Designing a minibinder for a bacterial RNA pyrophosphohydrolase

A phenylalanine in a helix, with a tyrosine before it and a lysine after it, is the most distinctive feature of this binding site. It offers a greasy aromatic surface in a neighborhood otherwise rich in positive charge. The target is RNA pyrophosphohydrolase from bacteria, an enzyme that trims pyrophosphate from the 5' end of RNA. The binder is a small helical protein of 69 residues.

Target sequence: MIDQNGYRLNVGIVLANKHGQLFWGKRVKACGWQFPQGGVNAYETLEETMFRELAEEVGLTEKDVNILATTKHWLHYKLPAHMRRPTQTPVCIGQKQKWFLLLLTESDDKINLNAVEKPEFNSWRWVKYWEPLKQVVYFKRDIYSRVLTEFEPIIKSKKASQTCSHIHK
Starting binder sequence: QKLELDEEEEEWLEEVIEEALVLADDNADPDESDSEIIARAYDAALAVARENGIDEEVLRAVFEAVLAQ

Here is the predicted structure of the unmutated complex.
């Protein structure tokens, strides 16, 4: 779905495990590794889009994860001129993205890259929190930096909570 | 037209191609086939190659090498 300003609406997913590591997937069609992401369909909320992409690309459902955060603001990128299609209706000049931080609450065995006939990813691994920023395609680095910076305090808070228990009964 | 690239030029062209493939796929319409997406990425990379005086056969070779990764 493309908005009135020419931005395609998109959702991204930072999927963390209880150790603070992140899901990192290898693309089937294009080069490289990335976080799960996908376009917003007409009449979907952002959360509906996020869960549809999670199911299609990673094989997980809302019962397998907790939503820890969403990014506060739309994050934009513009298409370079050679990637724009001036005869497209509506004209697309770039994307705007909202990101969700998810915590996997089930076993890694629940991850299934083959949930749909045309998988997005053909391989995946857990990586250290900042590793994606080093590996992602260069034009996504600014968005990834902003997303991971916004989410880092929330991940650290969860790890601190998991290791700190002083109450007895 | 450039018929051969040095190492730095080839790395740059690989990045151009990689950008085009990722952007074309990320911004594909729902009914676009994989071959249509790849063709759009190729056309975009070709436009950049022409602006920089790079021969199309050089672009095609590097493009195919990137896809084979």
């Amino acid at each position: 779905m493309i908005d009135q300003n020419g931005y395609r609406l998109n959702v991204g997913i930072v999927l963390a495990n209880k150790h603070g590591q992140l899901f990192w997937g290898k693309r089937v069609k294009a080069c490289g590794w990335q976080f799960p992401q996908g376009g917003v369909n007409a009449y979907e909320t952002l959360e509906e889009t996020m869960f549809r992409e999670l199911a299609e690309e990673v094989g997980l459902t809302e019962k397998d994860v907790n939503i820890l955060a969403t990014t506060k603001h739309w994050l934009h990128y513009k298409l370079p001129a050679h990637m724009r299609r001036p005869t497209q209706t509506p004209v697309c000049i770039g994307q705007k993205q909202k990101w969700f931080l998810l915590l996997l609450t089930e076993s890694d065995d629940k991850i299934n890259l083959n949930a749909v006939e045309k998988p997005e990813f053909n391989s995946w691994r857990w990586v250290k929190y900042w590793e994606p920023l080093k590996q992602v395609v260069y034009f996504k680095r600014d968005i990834y930096s902003r997303v991971l910076t916004e989410f880092e305090p929330i991940i650290k808070s969860k790890k601190a909570s998991q290791t700190c228990s002083h109450i007895h009964k | 037209q450039k018929l051969e690239l040095d190492e730095e030029e080839e790395e740059w062209l690989e990045e151009v191609i990689e950008e085009a493939l990722v952007l074309a796929d990320d911004n594909a319409d729902p009914d676009e086939s994989d071959s249509e997406i790849i063709a759009r990425a190729y056309d975009a990379a070709l436009a950049v190659a022409r602006e920089n005086g790079i021969d199309e056969e050089v672009l095609r070779a590097v493009f195919e090498a990137v896809l084979a990764q």

All structures here are modelled, and every verdict on binding is likewise computed, from how a structure prediction model scored the interface; nothing was measured. Each trial is compared with the running best, the best design found up to that point.

In the starting model, the binder's first helix lies against the target's Phe139, with Leu23 also reaching Tyr77, Leu79, Pro80 and Met83. Toward the end of that helix and in the loop after it, the binder's Asp25, Asp26, Asp29 and Glu32 face the target's Arg8, Arg27, Lys29, Arg85 and Lys140. The second helix runs past the target's His82 and Met83.

Trial 1 combined two mutations: glutamate 19 to lysine, in the first helix, and valine 66 to glutamine, in the third. The variant was far inferior by the score, so the running best stayed as it was. Glu19 had hydrogen bonded to the target's Tyr138 and packed against Tyr138 and Phe139, while Val66 made only slight contact with Cys31. The model could not place the variant reliably, so the new contacts are unknown and the two mutations cannot be separated.

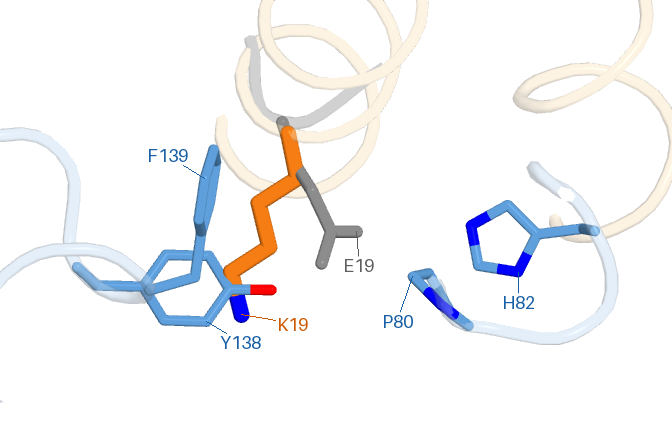
Glutamate 19 to lysine, with the old side chain gray, the new one orange and the target's Pro80, His82, Tyr138 and Phe139 blue; the variant is laid onto the earlier design's pose. Here and below, any dashes link polar atoms that lie close in one sampled model; the discussion ignores those that don't recur across predictions.

Trial 2 made one mutation in the second helix, alanine 44 to glycine. It was strongly favored by the calculation and became the running best. Ala44 had packed against the target's His82 and Met83, and Gly44, with no side chain to offer, only grazes them. The contacts therefore do not explain the large gain.

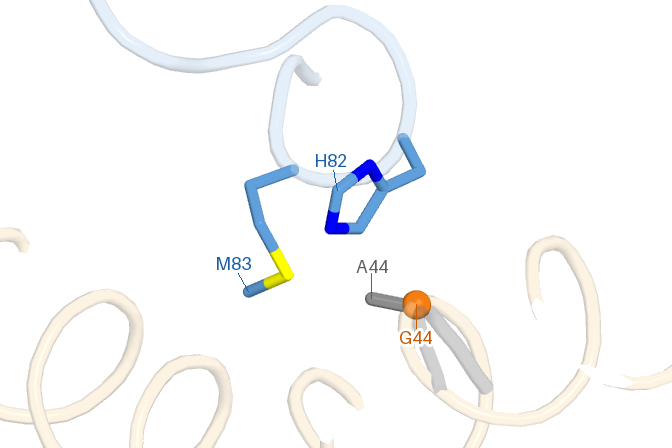
Alanine 44 to glycine, beside the target's His82 and Met83.

Trial 3 tested asparagine 27 to leucine, near the end of the first helix. The mutation was predicted to impair binding severely, and it was not kept. Asn27 had hydrogen bonded to the target's Tyr77 and Gln95, packed on Gln95, and used its backbone to hydrogen bond to Arg8. A leucine side chain cannot hydrogen bond, which may have contributed, but the model found no dependable placement to confirm this.

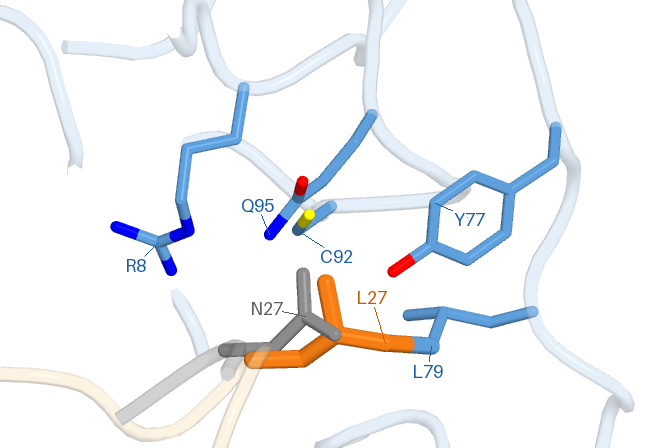
Asparagine 27 to leucine, with the target's Arg8, Tyr77, Leu79, Cys92 and Gln95.

Trial 4 brought four mutations together: glutamate 19 to aspartate, aspartate 25 to asparagine, aspartate 29 to methionine and glutamate 32 to lysine. The modelled interaction got much weaker, and the running best was retained. Before the change, Asp25 formed salt bridges with the target's Arg27 and Lys29, Asp29 with Arg8 and Arg85, and Glu32 with Arg85. Loss of negative charge facing these basic residues is a likely contributor, although the variant's own contacts could not be modelled reliably.

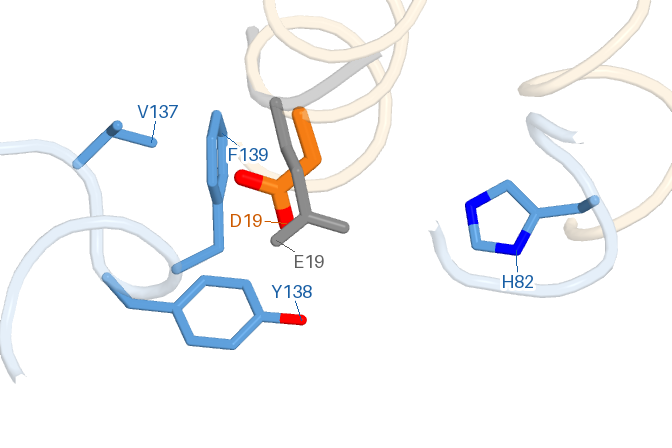
Glutamate 19 to aspartate, near the target's His82, Val137, Tyr138 and Phe139, with the variant laid onto the earlier design's pose.

Trial 5 paired asparagine 27 to leucine with arginine 40 to tryptophan, the latter in the second helix. Together they were expected to enhance affinity, and the pair was carried forward. Leu27 kept its backbone hydrogen bond to the target's Arg8 and packed on Tyr77, Leu79, Gly94 and Gln95. Arg40 had sat against Arg85, a like charge; Trp40 packs on Met83 and Arg85, and its side chain hydrogen bonds to Met83's backbone. The added nonpolar contact probably helped, even though Asp29 lost its salt bridge with Arg85. Leucine 27 had failed without Trp40, so its effect appears to depend on context.

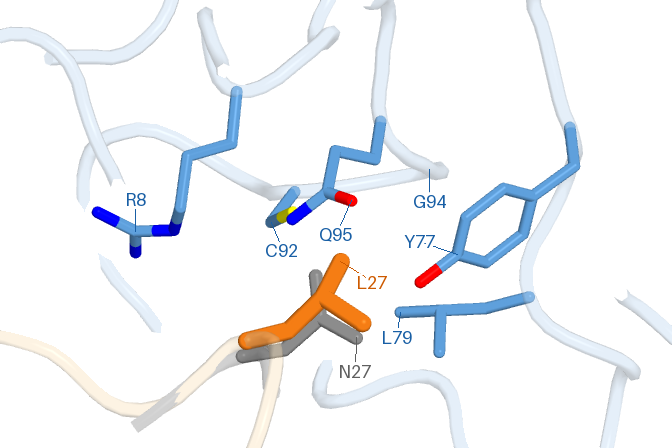
Asparagine 27 to leucine, here alongside Trp40, with the target's Arg8, Tyr77, Leu79, Cys92, Gly94 and Gln95.

Trial 6 changed four consecutive residues: aspartate 26 to glutamate, leucine 27 to valine, alanine 28 to tryptophan and aspartate 29 to glutamine. The set was heavily disfavored by the calculation and was dropped. Glu26 kept the salt bridges with the target's Arg27 and Lys140 and gained a hydrogen bond to Gln95. Val27 lost contact with Tyr77 and Gly94, and Trp28 offered only a backbone hydrogen bond to Arg8. Uncharged Gln29 gave up the salt bridge with Arg8, which may be part of the cause.

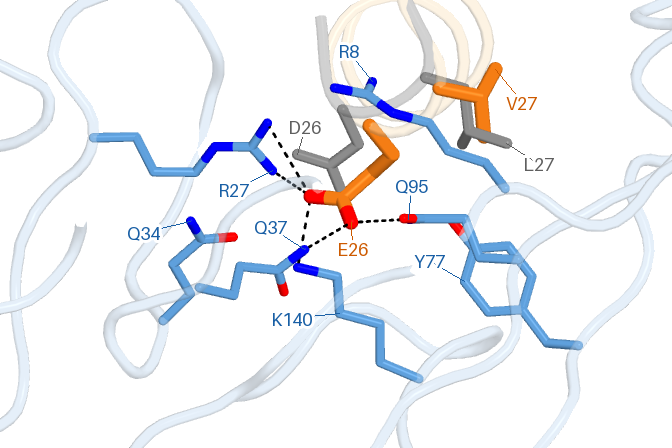
Aspartate 26 to glutamate and leucine 27 to valine, with the target's Arg8, Arg27, Gln34, Gln37, Tyr77, Gln95 and Lys140.

Trial 7 joined glutamate 19 to leucine with valine 22 to leucine, both in the first helix. By the score the pair was inferior, and the running best did not change. Leu19 moved its packing from the target's Phe139 to Tyr138, while Leu22 kept Phe139 and added Arg27, Ala30 and Val137. Asp26 also gained a hydrogen bond to Gln37. More contact did not mean a better prediction, and the contacts do not show why.

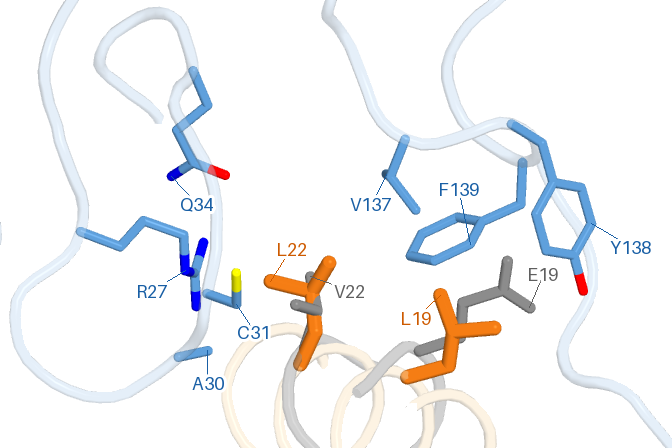
Valine 22 to leucine and glutamate 19 to leucine, with the target's Arg27, Ala30, Cys31, Gln34, Val137, Tyr138 and Phe139.

Trial 8 replaced proline 30 with aspartate, in the loop, and tryptophan 40 with aspartate. Predicted binding was badly impaired, so neither mutation was adopted. Asp40 formed a salt bridge with the target's Arg85 but lost Trp40's packing on Met83 and its hydrogen bond there. Contacts from Leu23 to Leu79 and from Leu27 to Tyr77 and Gly94 also disappeared. A small charged side chain probably cannot replace the tryptophan's broad nonpolar surface, though Asp30 may have contributed.

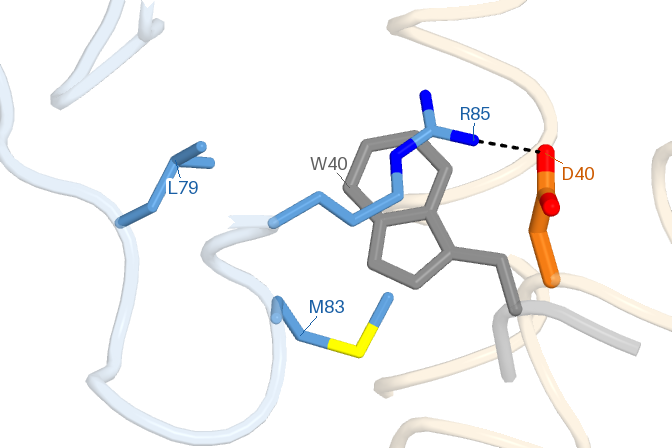
Tryptophan 40 to aspartate, with the target's Leu79, Met83 and Arg85.

Trial 9 made the single mutation valine 48 to leucine, in the second helix. The score was essentially unchanged, and the running best was kept. Both side chains pack on the target's His82, so the extra size seems to have brought no clear benefit.

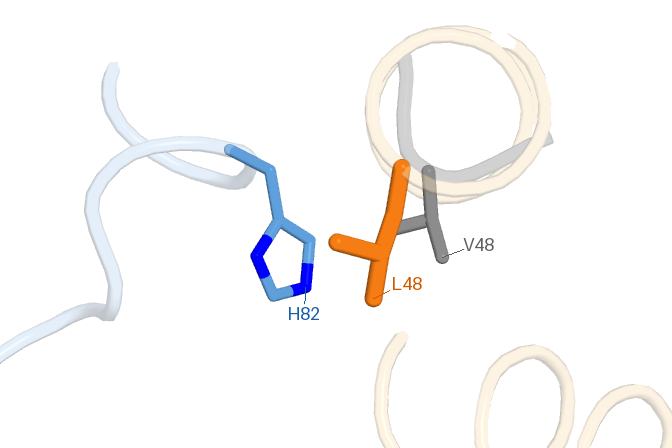
Valine 48 to leucine, against the target's His82.

Trial 10 combined glutamate 18 to aspartate, glutamate 19 to glycine, aspartate 29 to glutamate and glutamate 32 to glutamine. The modelled interaction became much weaker, and the set was discarded. Asp18 still packed on the target's Cys31, but Gly19 lost most of its contact with Phe139. Glu29 no longer bridged to Arg8, despite keeping its charge, and Gln32 no longer bridged to Arg85. Losing these ionic contacts is a plausible reason, with no single mutation identified as the cause.

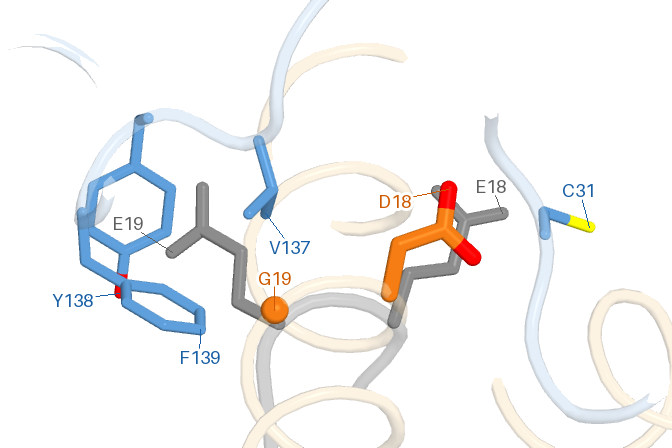
Glutamate 19 to glycine and glutamate 18 to aspartate, with the target's Cys31, Val137, Tyr138 and Phe139.

Trial 11 introduced glutamate 15 to arginine, leucine 23 to tyrosine, alanine 47 to lysine and valine 62 to isoleucine. The combination was predicted to improve binding and became the running best. Tyr23 kept Leu23's packing on the target's Leu79, Pro80, Met83 and Phe139 and added Tyr77. Lys47 now packs on His82, and Trp40 gained contact with Leu79. The larger aromatic at position 23 may have helped; residues 15 and 62 make no lasting contact with the target, and the four effects remain unseparated.

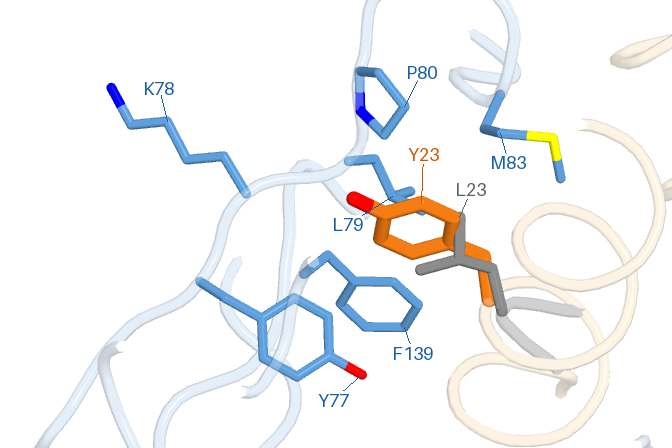
Leucine 23 to tyrosine, among the target's Tyr77, Lys78, Leu79, Pro80, Met83 and Phe139.

Trial 12 changed glutamate 18 to asparagine. Predicted affinity was about level with the running best, which stayed in place. Asn18 kept its packing on the target's Cys31 and added a side-chain hydrogen bond to that residue's backbone. This modest polar gain apparently did not shift the overall balance.

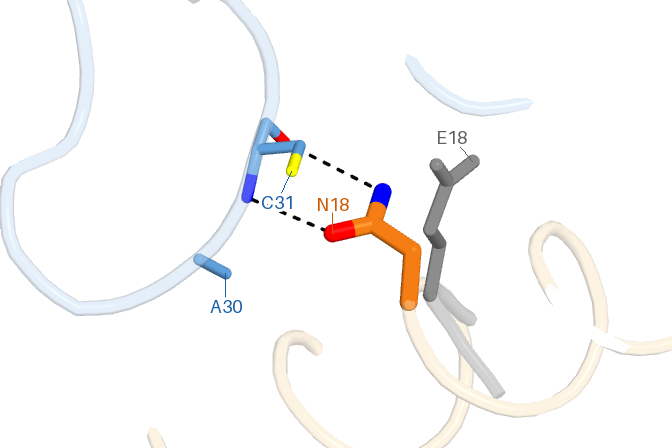
Glutamate 18 to asparagine, next to the target's Ala30 and Cys31.

Trial 13 set arginine 15 to glutamate, tyrosine 23 to leucine, leucine 27 to asparagine and tryptophan 40 to arginine. It was far inferior by the score, and none of the four was retained. Tyr23, Leu27 and Trp40 had together covered the target's Tyr77, Leu79 and Met83. Reduced aromatic and nonpolar surface may be to blame, but the model gave no trustworthy placement. An earlier running best had carried these same four residues, so the surrounding sequence matters too.

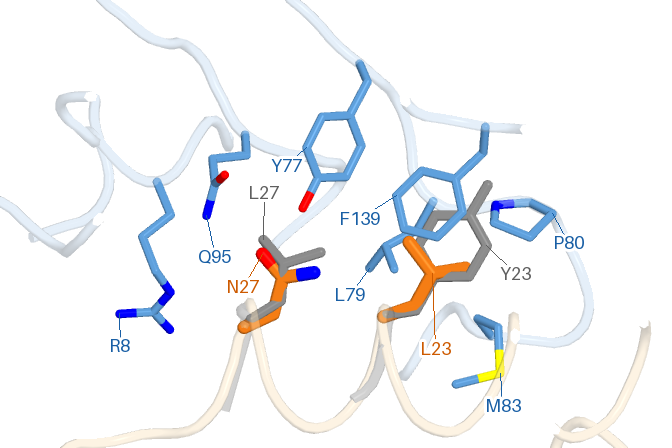
Leucine 27 to asparagine and tyrosine 23 to leucine, with the target's Arg8, Tyr77, Leu79, Pro80, Met83, Gln95 and Phe139, and the variant laid onto the earlier design's pose.

Trial 14 mutated glutamate 32 to proline, in the loop. This was expected to reduce affinity greatly, and the running best stood. Glu32 had held a salt bridge with the target's Arg85; uncharged Pro32 has none and only brushes Lys29. That lost charge pairing is the likeliest reason, and Trp40 also lost its contact with Leu79.

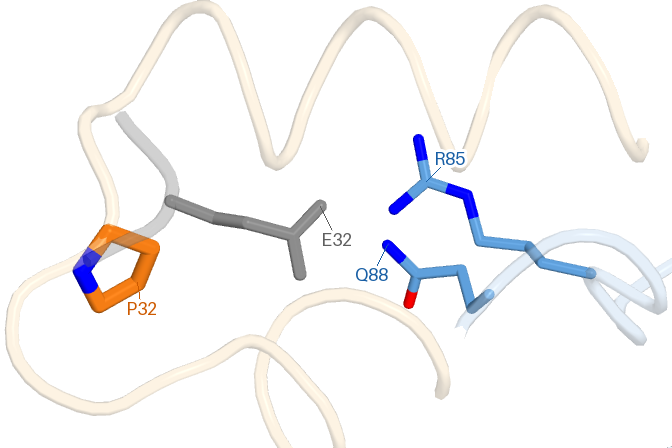
Glutamate 32 to proline, near the target's Arg85 and Gln88.

Trial 15 grouped glutamate 18 to serine, proline 30 to isoleucine, lysine 47 to arginine and valine 48 to serine. The calculation disfavored the group, which was not carried forward. Arg47 still packed on the target's His82 and added a hydrogen bond to its backbone, and Ser48 kept touching His82. Small Ser18, however, nearly lost Cys31, and Asp26 lost its backbone hydrogen bond to Gln95. Either loss could matter, but the mutations were not tested apart.

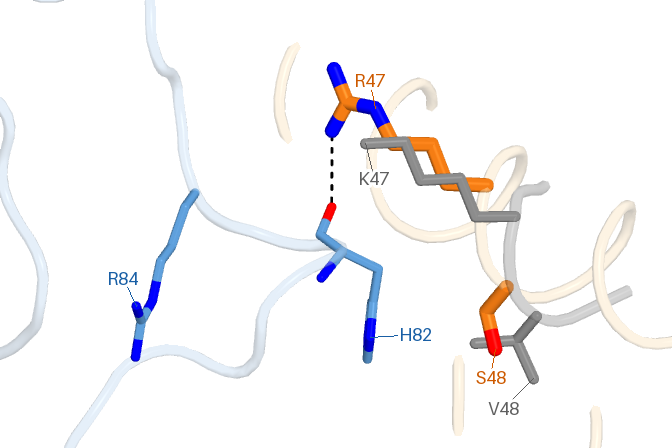
Lysine 47 to arginine and valine 48 to serine, with the target's His82 and Arg84.

Trial 16 assembled glutamate 18 to methionine, leucine 21 to phenylalanine, aspartate 26 to glutamate and valine 48 to threonine. The modelled interaction got weaker, and the running best was left unaltered. Met18 still packed on the target's Cys31, Phe21 newly packed on Lys29 and Ala30, and Glu26 kept its salt bridges while adding a hydrogen bond to Gln37. Against that, Thr48 lost most of its contact with His82, and Glu19 no longer packed on Phe139. These mixed changes do not settle the cause.

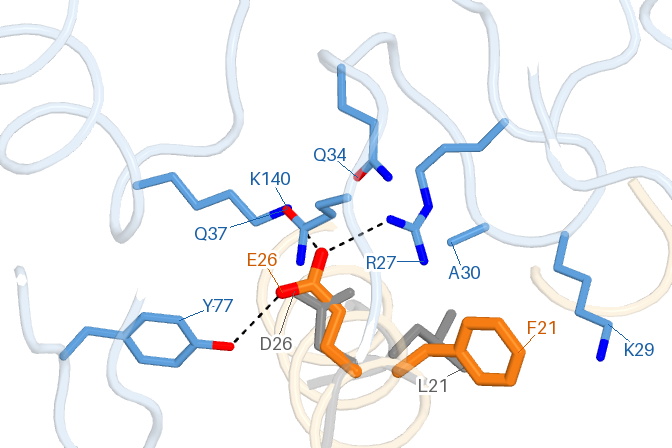
Aspartate 26 to glutamate and leucine 21 to phenylalanine, with the target's Arg27, Lys29, Ala30, Gln34, Gln37, Tyr77 and Lys140.

The overall best is therefore the design from trial 11, predicted to bind far better than the start. It carries Arg15, Tyr23, Leu27, Trp40, Gly44, Lys47 and Ile62.

Final binder sequence: QKLELDEEEEEWLERVIEEALVYADDLADPDESDSEIIAWAYDGALKVARENGIDEEVLRAIFEAVLAQ

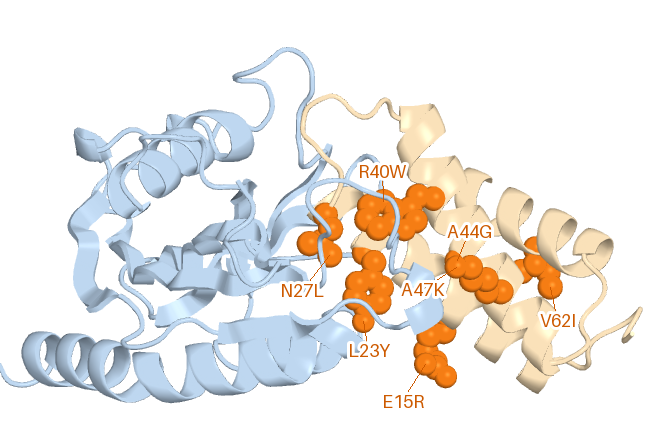
The whole final complex, with the target pale blue, the binder pale orange, and the side chains that differ from the start shown as orange spheres.

For this target, the predictions favor a nonpolar, partly aromatic center framed by negative charge. Tyr23, Leu27 and Trp40 cover the target's Tyr77, Leu79 and Met83, and Tyr23 also reaches Phe139. Leucine at 27 was favored only alongside Trp40, and tyrosine at 23 was tested only in groups, so these residues are best treated as a set.

Around that center, the predictions favor keeping Asp25, Asp26, Asp29 and Glu32 opposite the target's arginines and lysines. The evidence is clearest for Glu32, where proline alone was costly; lysine and glutamine also appeared in losing groups. At 29, even glutamate lost the bridge to Arg8, suggesting that length matters as well as charge. Glutamate at 26 kept its salt bridges yet appeared only in losing groups, so aspartate is the safer choice.

On the second helix, glycine at 44 has strong support from a single mutation, though the contacts do not reveal why. Position 48 accepts valine or leucine against His82, while serine and threonine appeared only in losing groups. In the first helix, position 18 tolerates glutamate or asparagine beside Cys31. Every replacement tried for Glu19 fell in a losing group, so keeping it is prudent but unproven. The main things to avoid are removing acids that face the basic residues, stripping nonpolar surface from position 40, and assuming that more contacts will bring a better prediction.